User: What is the target?

Reply: It is an OmpR/PhoB-type domain-containing protein from Actinomycetes, possibly just one domain of it. The structures and outcomes discussed here all come from computational prediction, not measurement.

User: The target sequence is: MLLAHVRALIRRGARERPAELRAGDLCLDPARRELRRGDDLVPLTAREFSVMEFLMRHAGDVVTKRAVLEGVWNDDFDGDPNIVEVYVGHLRNKVDRPFGRSAILTVRGAGYRLAADGG

The starting minibinder is: MIEVTDYATQLTVEFRTKNPKKLVKKLRKYIEKLKKEFKEPFILVADKEGNDIIIGISPKNYSDDEGEFEKMKPIFLEIAKKVVEFIEKQ

Structure prediction before any mutation:
């Protein structure tokens, strides 16, 4: 009886639509898994999207390579953590370079930061 | 089928396969051997995303620097060629 009541409460909470994320003219829709730069749809792979979402959820803050890895790759990841560098490079080439922007920043010795103003 | 893309600060080798788990393990072992053939430090990593394999090649200490990438690009093209040749033998 109590266990069934707890399960119902958990399910109701989990059904809320995730809020859209914004950083300047960058707009990420978690429900549609879409990213826009201004009016332009920016096509991303599933993992590129997940990395971008992680960065945008921490907009303005420095995140470490390990934090990105743990937030986006699953717990049994057995590869080289420098794979994070690969996806950050892809995102820069898709999200910044075509638009002359600099939203995705490297903070030397610390990690990465997404500019809260969209760069 | 196998694409090599210049992302301005890195090269990426990408392709689809029916056996991504098995192939990415083989690639990672080959990559460790391949790194020993070059004296310059660089990033060379492989990962899978569904049926896609992604291999990234970039400078180790200035992976956001287009100038450093351009200096090292001839070496990275040689590495990419060896990686493609390895994939084609699988």
């Amino acid at each position: 009886m109590l266990l069934a009541h707890v399960r119902a409460l958990i399910r109701r909470g989990a059904r809320e639509r995730p809020a859209e994320l914004r950083a300047g003219d960058l707009c990420l829709d978690p429900a549609r898994r879409e990213l826009r730069r201004g009016d332009d749809l920016v096509p991303l792979t599933a993992r590129e999207f997940s990395v971008m979402e992680f960065l945008m959820r921490h907009a303005g803050d420095v995140v470490t390579k390990r934090a990105v890895l743990e937030g986006v790759w699953n717990d049994d990841f057995d590869g080289d953590p420098n794979i994070v560098e690969v996806y950050v490079g892809h995102l820069r080439n898709k999200v910044d370079r075509p638009f002359g922007r600099s939203a995705i920043l490297t903070v030397r010795g610390a990690g990465y930061r997404l500019a809260a103003d969209g760069g | 089928m196998i694409e090599v893309t210049d992302y301005a600060t890195q090269l990426t080798v990408e392709f689809r396969t029916k056996n991504p788990k098995k192939l990415v393990k083989k690639l990672r072992k080959y990559i460790e051997k391949l790194k020993k053939e070059f004296k310059e430090p660089f990033i060379l990593v492989a990962d899978k995303e569904g049926n896609d394999i992604i291999i990234g090649i970039s400078p180790k200490n200035y992976s956001d620097d287009e100038g450093e990438f351009e200096k090292m690009k001839p070496i990275f093209l040689e590495i990419a060629k060896k990686v493609v040749e390895f994939i084609e033998k699988q």

Where does it sit?

Reply: Along the target helix carrying I83, E85, V86, Y87 and H90, flanked by R47, R97, R108 and an acidic loop containing D78 and D80. The binder presents mainly its third strand and nearby loops.

User: Is the binder predicted to bind better or worse after K48I, I54V and E66P? Its strand residues K48 and I54 meet target R47, by a backbone hydrogen bond, and Y87, respectively; helical E66 pairs with target R97.

Reply: Better, by prediction, so this mutant becomes the reference. I48 keeps the backbone bond, while V54 and P66 only graze the target. Removing a positive charge near R47 may help, but the contacts don't explain the gain.

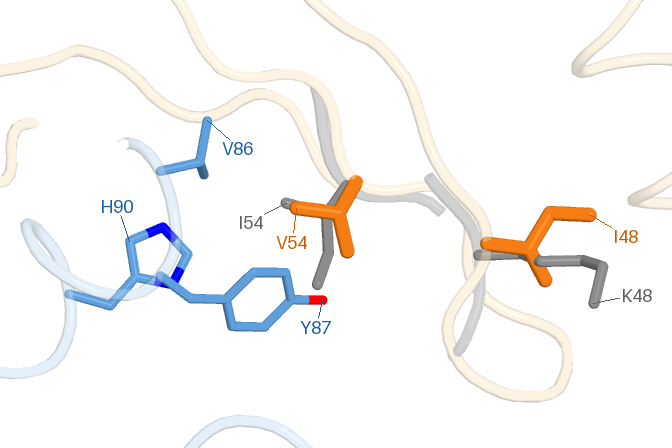
Binder I54V and K48I with target V86, Y87 and H90; close-ups show old side chains gray, new ones orange and target residues blue. Here and below, any dashes link polar atoms that lie close in one sampled model; the discussion ignores those that don't recur across predictions.

User: What verdict would you give R28D, E49V and D64E? Helical R28 pairs with target D78, and loop residue D64 now only brushes the target. Third-strand E49 hydrogen-bonds to target T45, Y87 and the A46 and R47 backbone.

Reply: Unfavourable; predicted binding goes down. D28 and E64 make no lasting contact, and V49 merely rests against R47. Valine cannot accept those hydrogen bonds, a plausible cost.

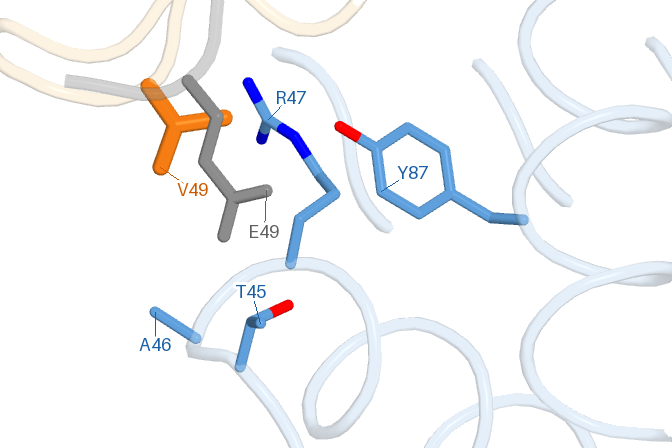
Binder E49V with target T45, A46, R47 and Y87.

User: What do R28K, L44M and E49L do to predicted affinity? Alongside those R28 and E49 contacts, third-strand L44 grazes target D80.

Reply: They lower it, in the model. K28 preserves the salt bridge, M44 has no steady partner, and L49 lies against target A46 and R47 without hydrogen bonds. Losing the carboxylate at 49 is the common suspect.

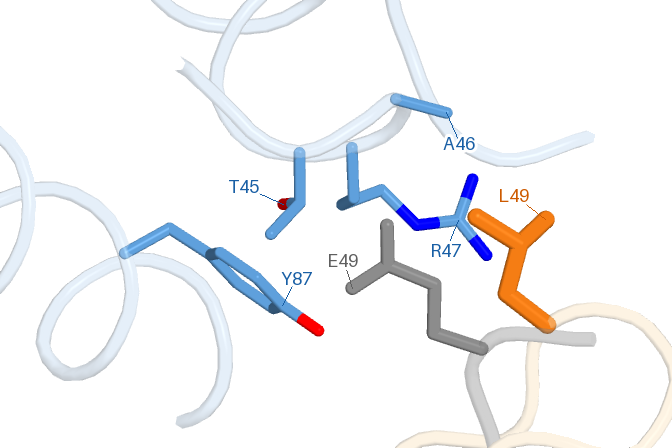
Binder E49L with target T45, A46, R47 and Y87.

User: Is the binder worse than the reference after L44F, V45E and D47W? On that same strand, V45 contacts target D80, N82 and I83, while D47 pairs with target R47, hydrogen-bonds to W73 and touches I83.

Reply: Yes, it is predicted to bind far worse. No reliable pose emerges, so the new contacts are unknown. Glutamate may be repelled by D80, and tryptophan may be too bulky.

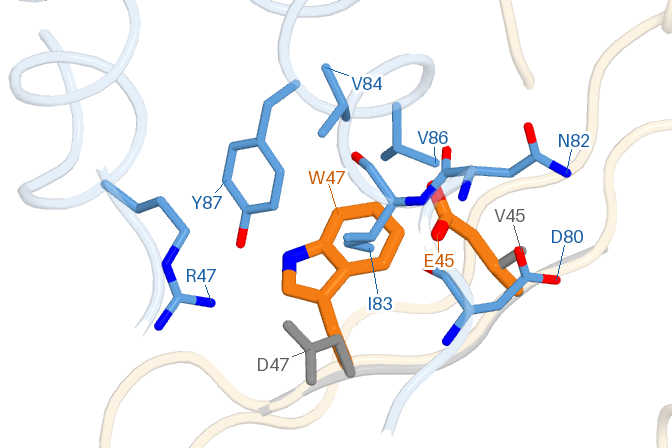
Binder D47W and V45E, laid onto the earlier pose, with target R47, D80, I83 and Y87.

User: Can Q10N, D47E and E49L be regarded as beneficial? Besides the two acids' polar contacts, loop residue Q10 hydrogen-bonds to target H90 and the V86 backbone.

Reply: No, they are predicted to be detrimental. Shorter N10 misses H90, and L49 again forms no hydrogen bonds. E47 keeps its partners and adds target Y87, so the other replacements look likelier causes.

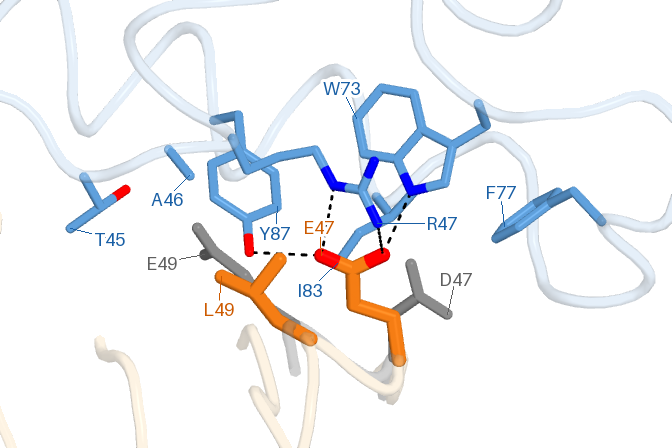
Binder D47E and E49L with target T45, R47, W73 and Y87.

User: Better or worse after S58L and Y62R? Fourth-strand S58 has no steady contact, and loop residue Y62 skims target R108.

Reply: Better, the prediction says, and this becomes the reference. L58 settles against target E85, which binder I43 leaves, while R62 still only skims R108. Leucine may cover the glutamate's nonpolar stem, though neither replacement is tested alone.

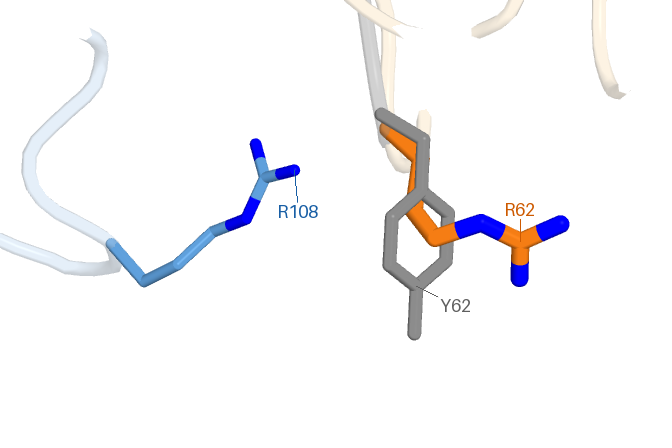
Binder Y62R with target R108.

User: What is your verdict on D47K, I48V and E49M? All three current residues bond to target R47, and the acids also bond to W73, T45 and Y87.

Reply: Strongly unfavourable; computed binding drops sharply. K47 turns to target D78, V48 loses its hold, and M49 only makes packing contacts. The new salt bridge apparently cannot replace the network around R47.

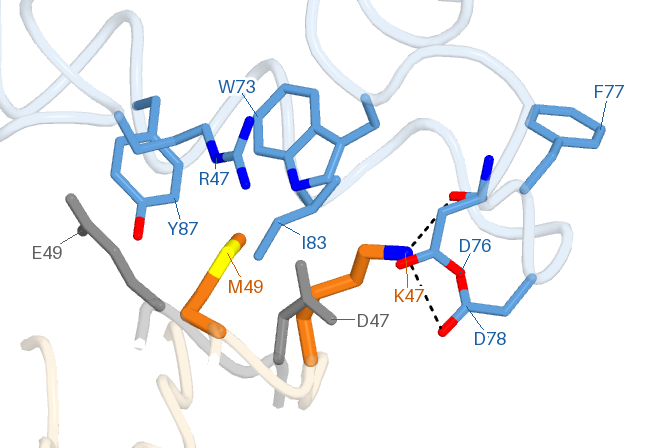
Binder E49M and D47K with target R47, W73, D78 and Y87.

User: What happens to modelled affinity with Y7R, Q10G and L58F? Loop residue Y7 lies against target H90 and N93, Q10 bonds to V86 and H90, and L58 covers E85.

Reply: Predicted affinity falls. R7 shifts to target G89 and N93, G10 loses contact, and F58 touches E85 and V86. Both loop replacements abandon H90, which probably matters.

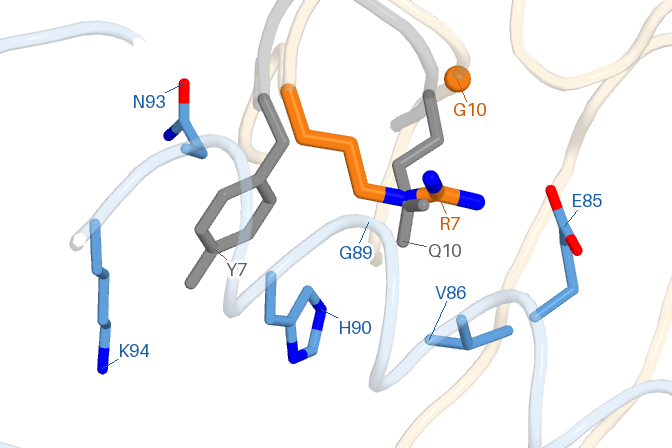
Binder Y7R and Q10G with target V86, G89, H90 and N93.

User: Is a mutant with V45K and I48G worse than the reference? V45 rests on target D80 and I83; I48 makes the backbone bond to R47.

Reply: Yes, it is expected to bind worse. G48 keeps that bond and K45 pairs with target D78 and D80, but binder E49 loses its bonds to T45, A46 and Y87. Lysine's length or glycine's flexibility may unsettle the strand.

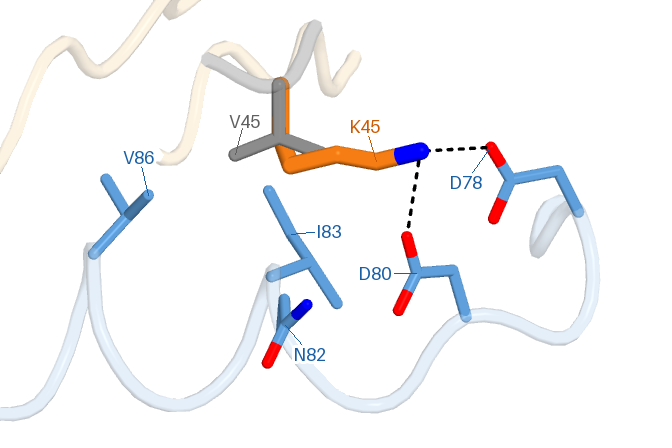
Binder V45K with target D78, D80 and I83.

User: Are R28N, V45A and E49D beneficial? They alter the salt bridge to target D78, the packing on I83 and the hydrogen bonds around T45.

Reply: No, they are inconsequential in the prediction. A45 retains the packing, and D49 still bonds to target T45, Y87 and the R47 backbone, suggesting either acid serves. N28 gives up the salt bridge, which seems dispensable.

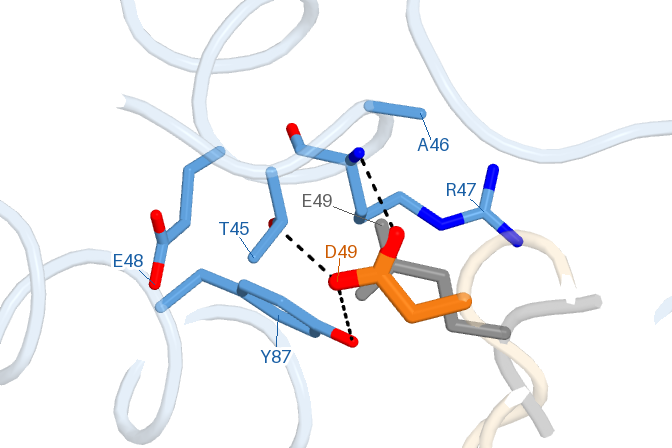
Binder E49D with target T45, R47 and Y87.

User: Would predicted binding be better or worse after Q10Y, L58F and D64T? Q10 holds target V86 and H90, L58 covers E85, and D64 now pairs with R108.

Reply: Worse, according to the model. Y10 bonds to target G89, H90 and N93, F58 stays on E85, and T64 loses contact. Binder A8 and T12 leave R97 and H90, so tyrosine's bulk may displace its neighbours.

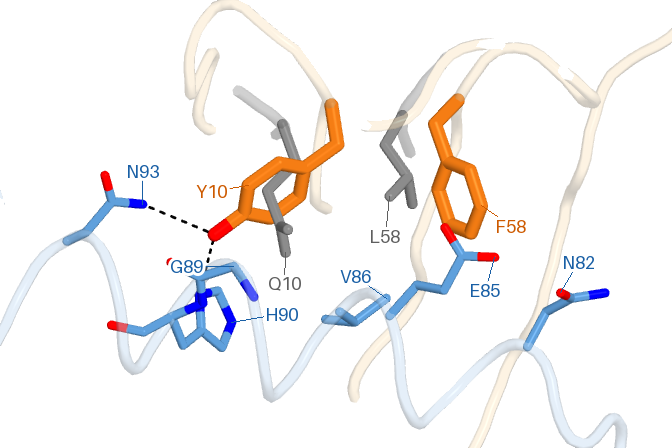
Binder Q10Y and L58F with target E85, V86, H90 and N93.

User: What verdict do K33E and E78K get? Both lie in binder helices, without steady target contact.

Reply: Neutral; predicted binding is flat. Neither new residue engages the target, which probably explains why reversing these charges matters little.

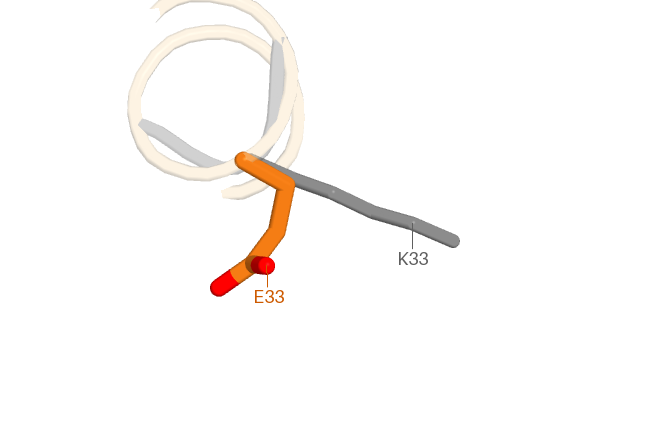
Binder K33E, with no target residue close enough to draw.

User: What do K18E and V45A do to expected affinity? Loop residue K18 has no steady partner, and V45 touches target D80 and I83.

Reply: Nothing meaningful; computed affinity holds steady. E18 stays free and A45 keeps both contacts, so a small nonpolar residue seems sufficient. Binder D64 loses its salt bridge to target R108 without evident cost.

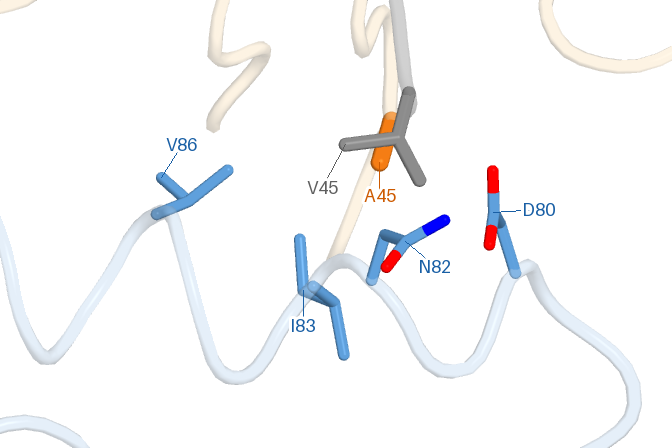
Binder V45A with target D80, I83 and V86.

User: Is the binder worse after V45K and R62I? V45 has that same packing, and R62 grazes target R108.

Reply: Yes, far worse by prediction. K45 again pairs with target D78 and D80, while binder E49 loses Y87 and D64 loses R108. I62 has no steady contact. Lysine may shift the pose, but the contacts don't explain so large a drop.

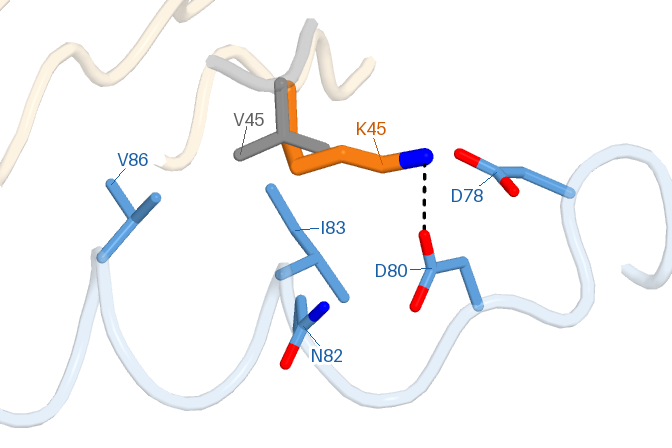
Binder V45K with target D78, D80 and I83.

User: Can A8E and G56V be considered beneficial? Loop residue A8 sits against target R97, and fourth-strand G56 just reaches V86.

Reply: No, they are predicted to be highly detrimental, with no trustworthy pose to inspect. Glutamate might seem suited to R97, but either enlarged residue could crowd the interface.

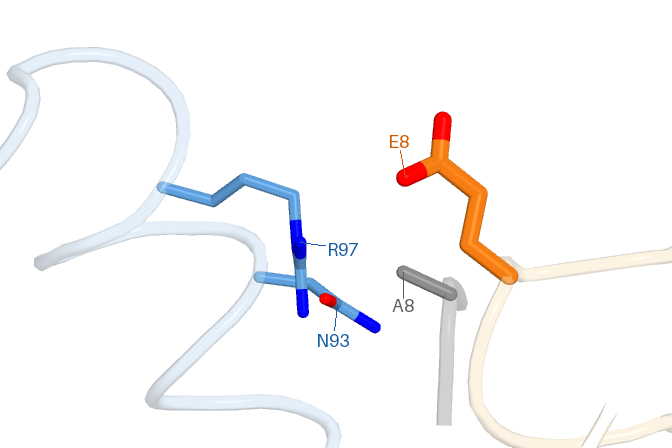
Binder A8E with target N93 and R97.

User: Better or worse with V45K and D64S, replacing the packing on target D80 and I83 and the pairing with R108?

Reply: Worse, the model suggests. S64 only brushes target R92 and T106, and K45 forms its usual salt bridges. Binder R28 loses D78, and E49 loses Y87. That Y87 bond disappears in every V45K mutant, implicating lysine.

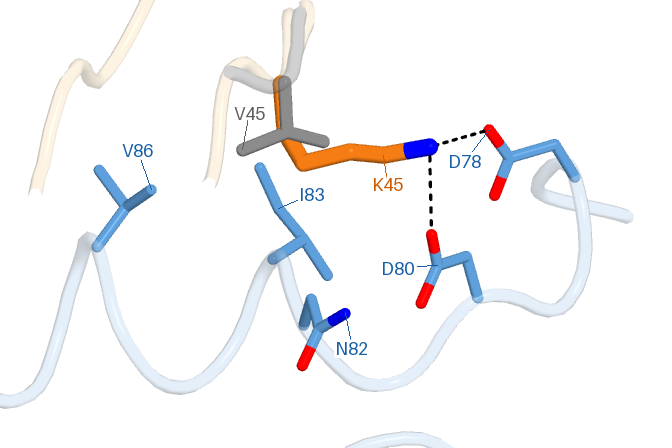
Binder V45K with target D78, D80 and N82.

User: How would you judge Q10H, L58H and D64Y? The current residues engage target V86 and H90, E85, and R108, respectively.

Reply: Very unfavourable; predicted binding falls steeply. H10 touches G89 and H90 without hydrogen bonds, H58 contacts E85 and V86, and Y64 moves onto V88, G89 and R92. Binder A8 loses R97 and T12 its H90 bond, so the rings may be forcing a poorer fit.

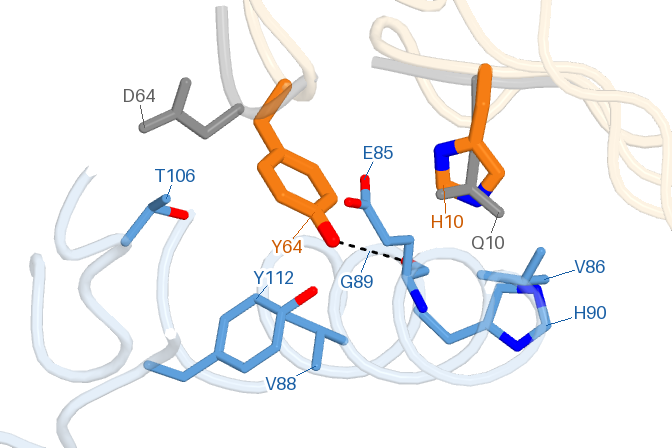
Binder D64Y and Q10H with target E85, V88, G89 and H90.

User: What do D47V, I48Y and D64Y do to computed affinity? D47 bonds to target R47 and W73, I48 to R47, and D64 to R108.

Reply: They greatly lower predicted affinity. V47 keeps only I83, Y48 hardly reaches R47, and binder E49 loses T45, A46 and Y87. Y64 bonds to target E85, which apparently cannot offset the disrupted polar network.

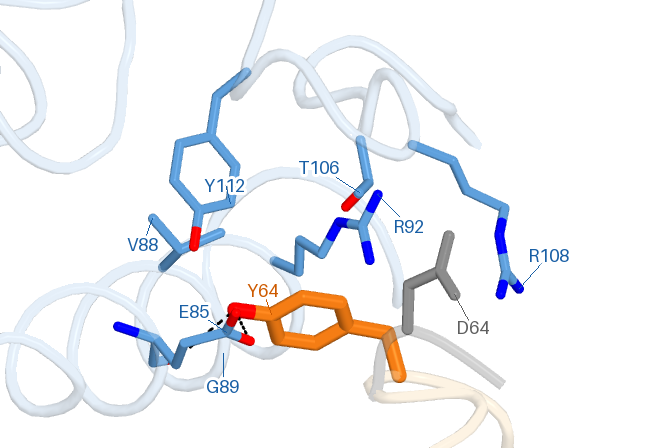
Binder D64Y with target E85, V88, R92 and R108.

User: Which design comes out best?

Reply: The reference carrying K48I, I54V, E66P, S58L and Y62R. It is predicted to bind far better than the start, with a confidently modelled interface.

Its sequence is: MIEVTDYATQLTVEFRTKNPKKLVKKLRKYIEKLKKEFKEPFILVADIEGNDIVIGILPKNRSDDPGEFEKMKPIFLEIAKKVVEFIEKQ

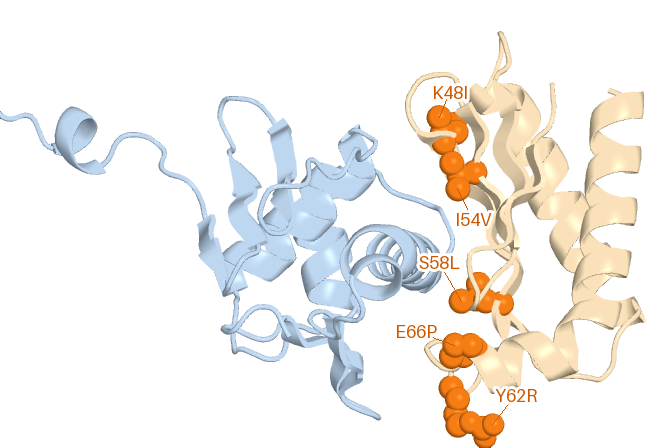
The final complex, with the target pale blue, the binder pale orange and side chains differing from the start as orange spheres.

User: What does this target want from a binder?

Reply: The predictions favour acids at binder positions 47 and 49: aspartate facing target R47 and W73, and glutamate or aspartate bonding to T45 and Y87. Between them, position 48 supplies a backbone bond. They also favour valine or alanine at 45 against target I83, Q10 with Y7 and T12 around target H90, and leucine at 58 over E85.

They disfavour nonpolar residues at 47 or 49, charge at 45, rings at 10 or 64, and enlarging 8 and 56 together. Because replacements come in groups, these individual preferences remain inferences. Extra salt bridges appear to be a poor trade when they disturb the hydrogen bonds around target R47 and Y87.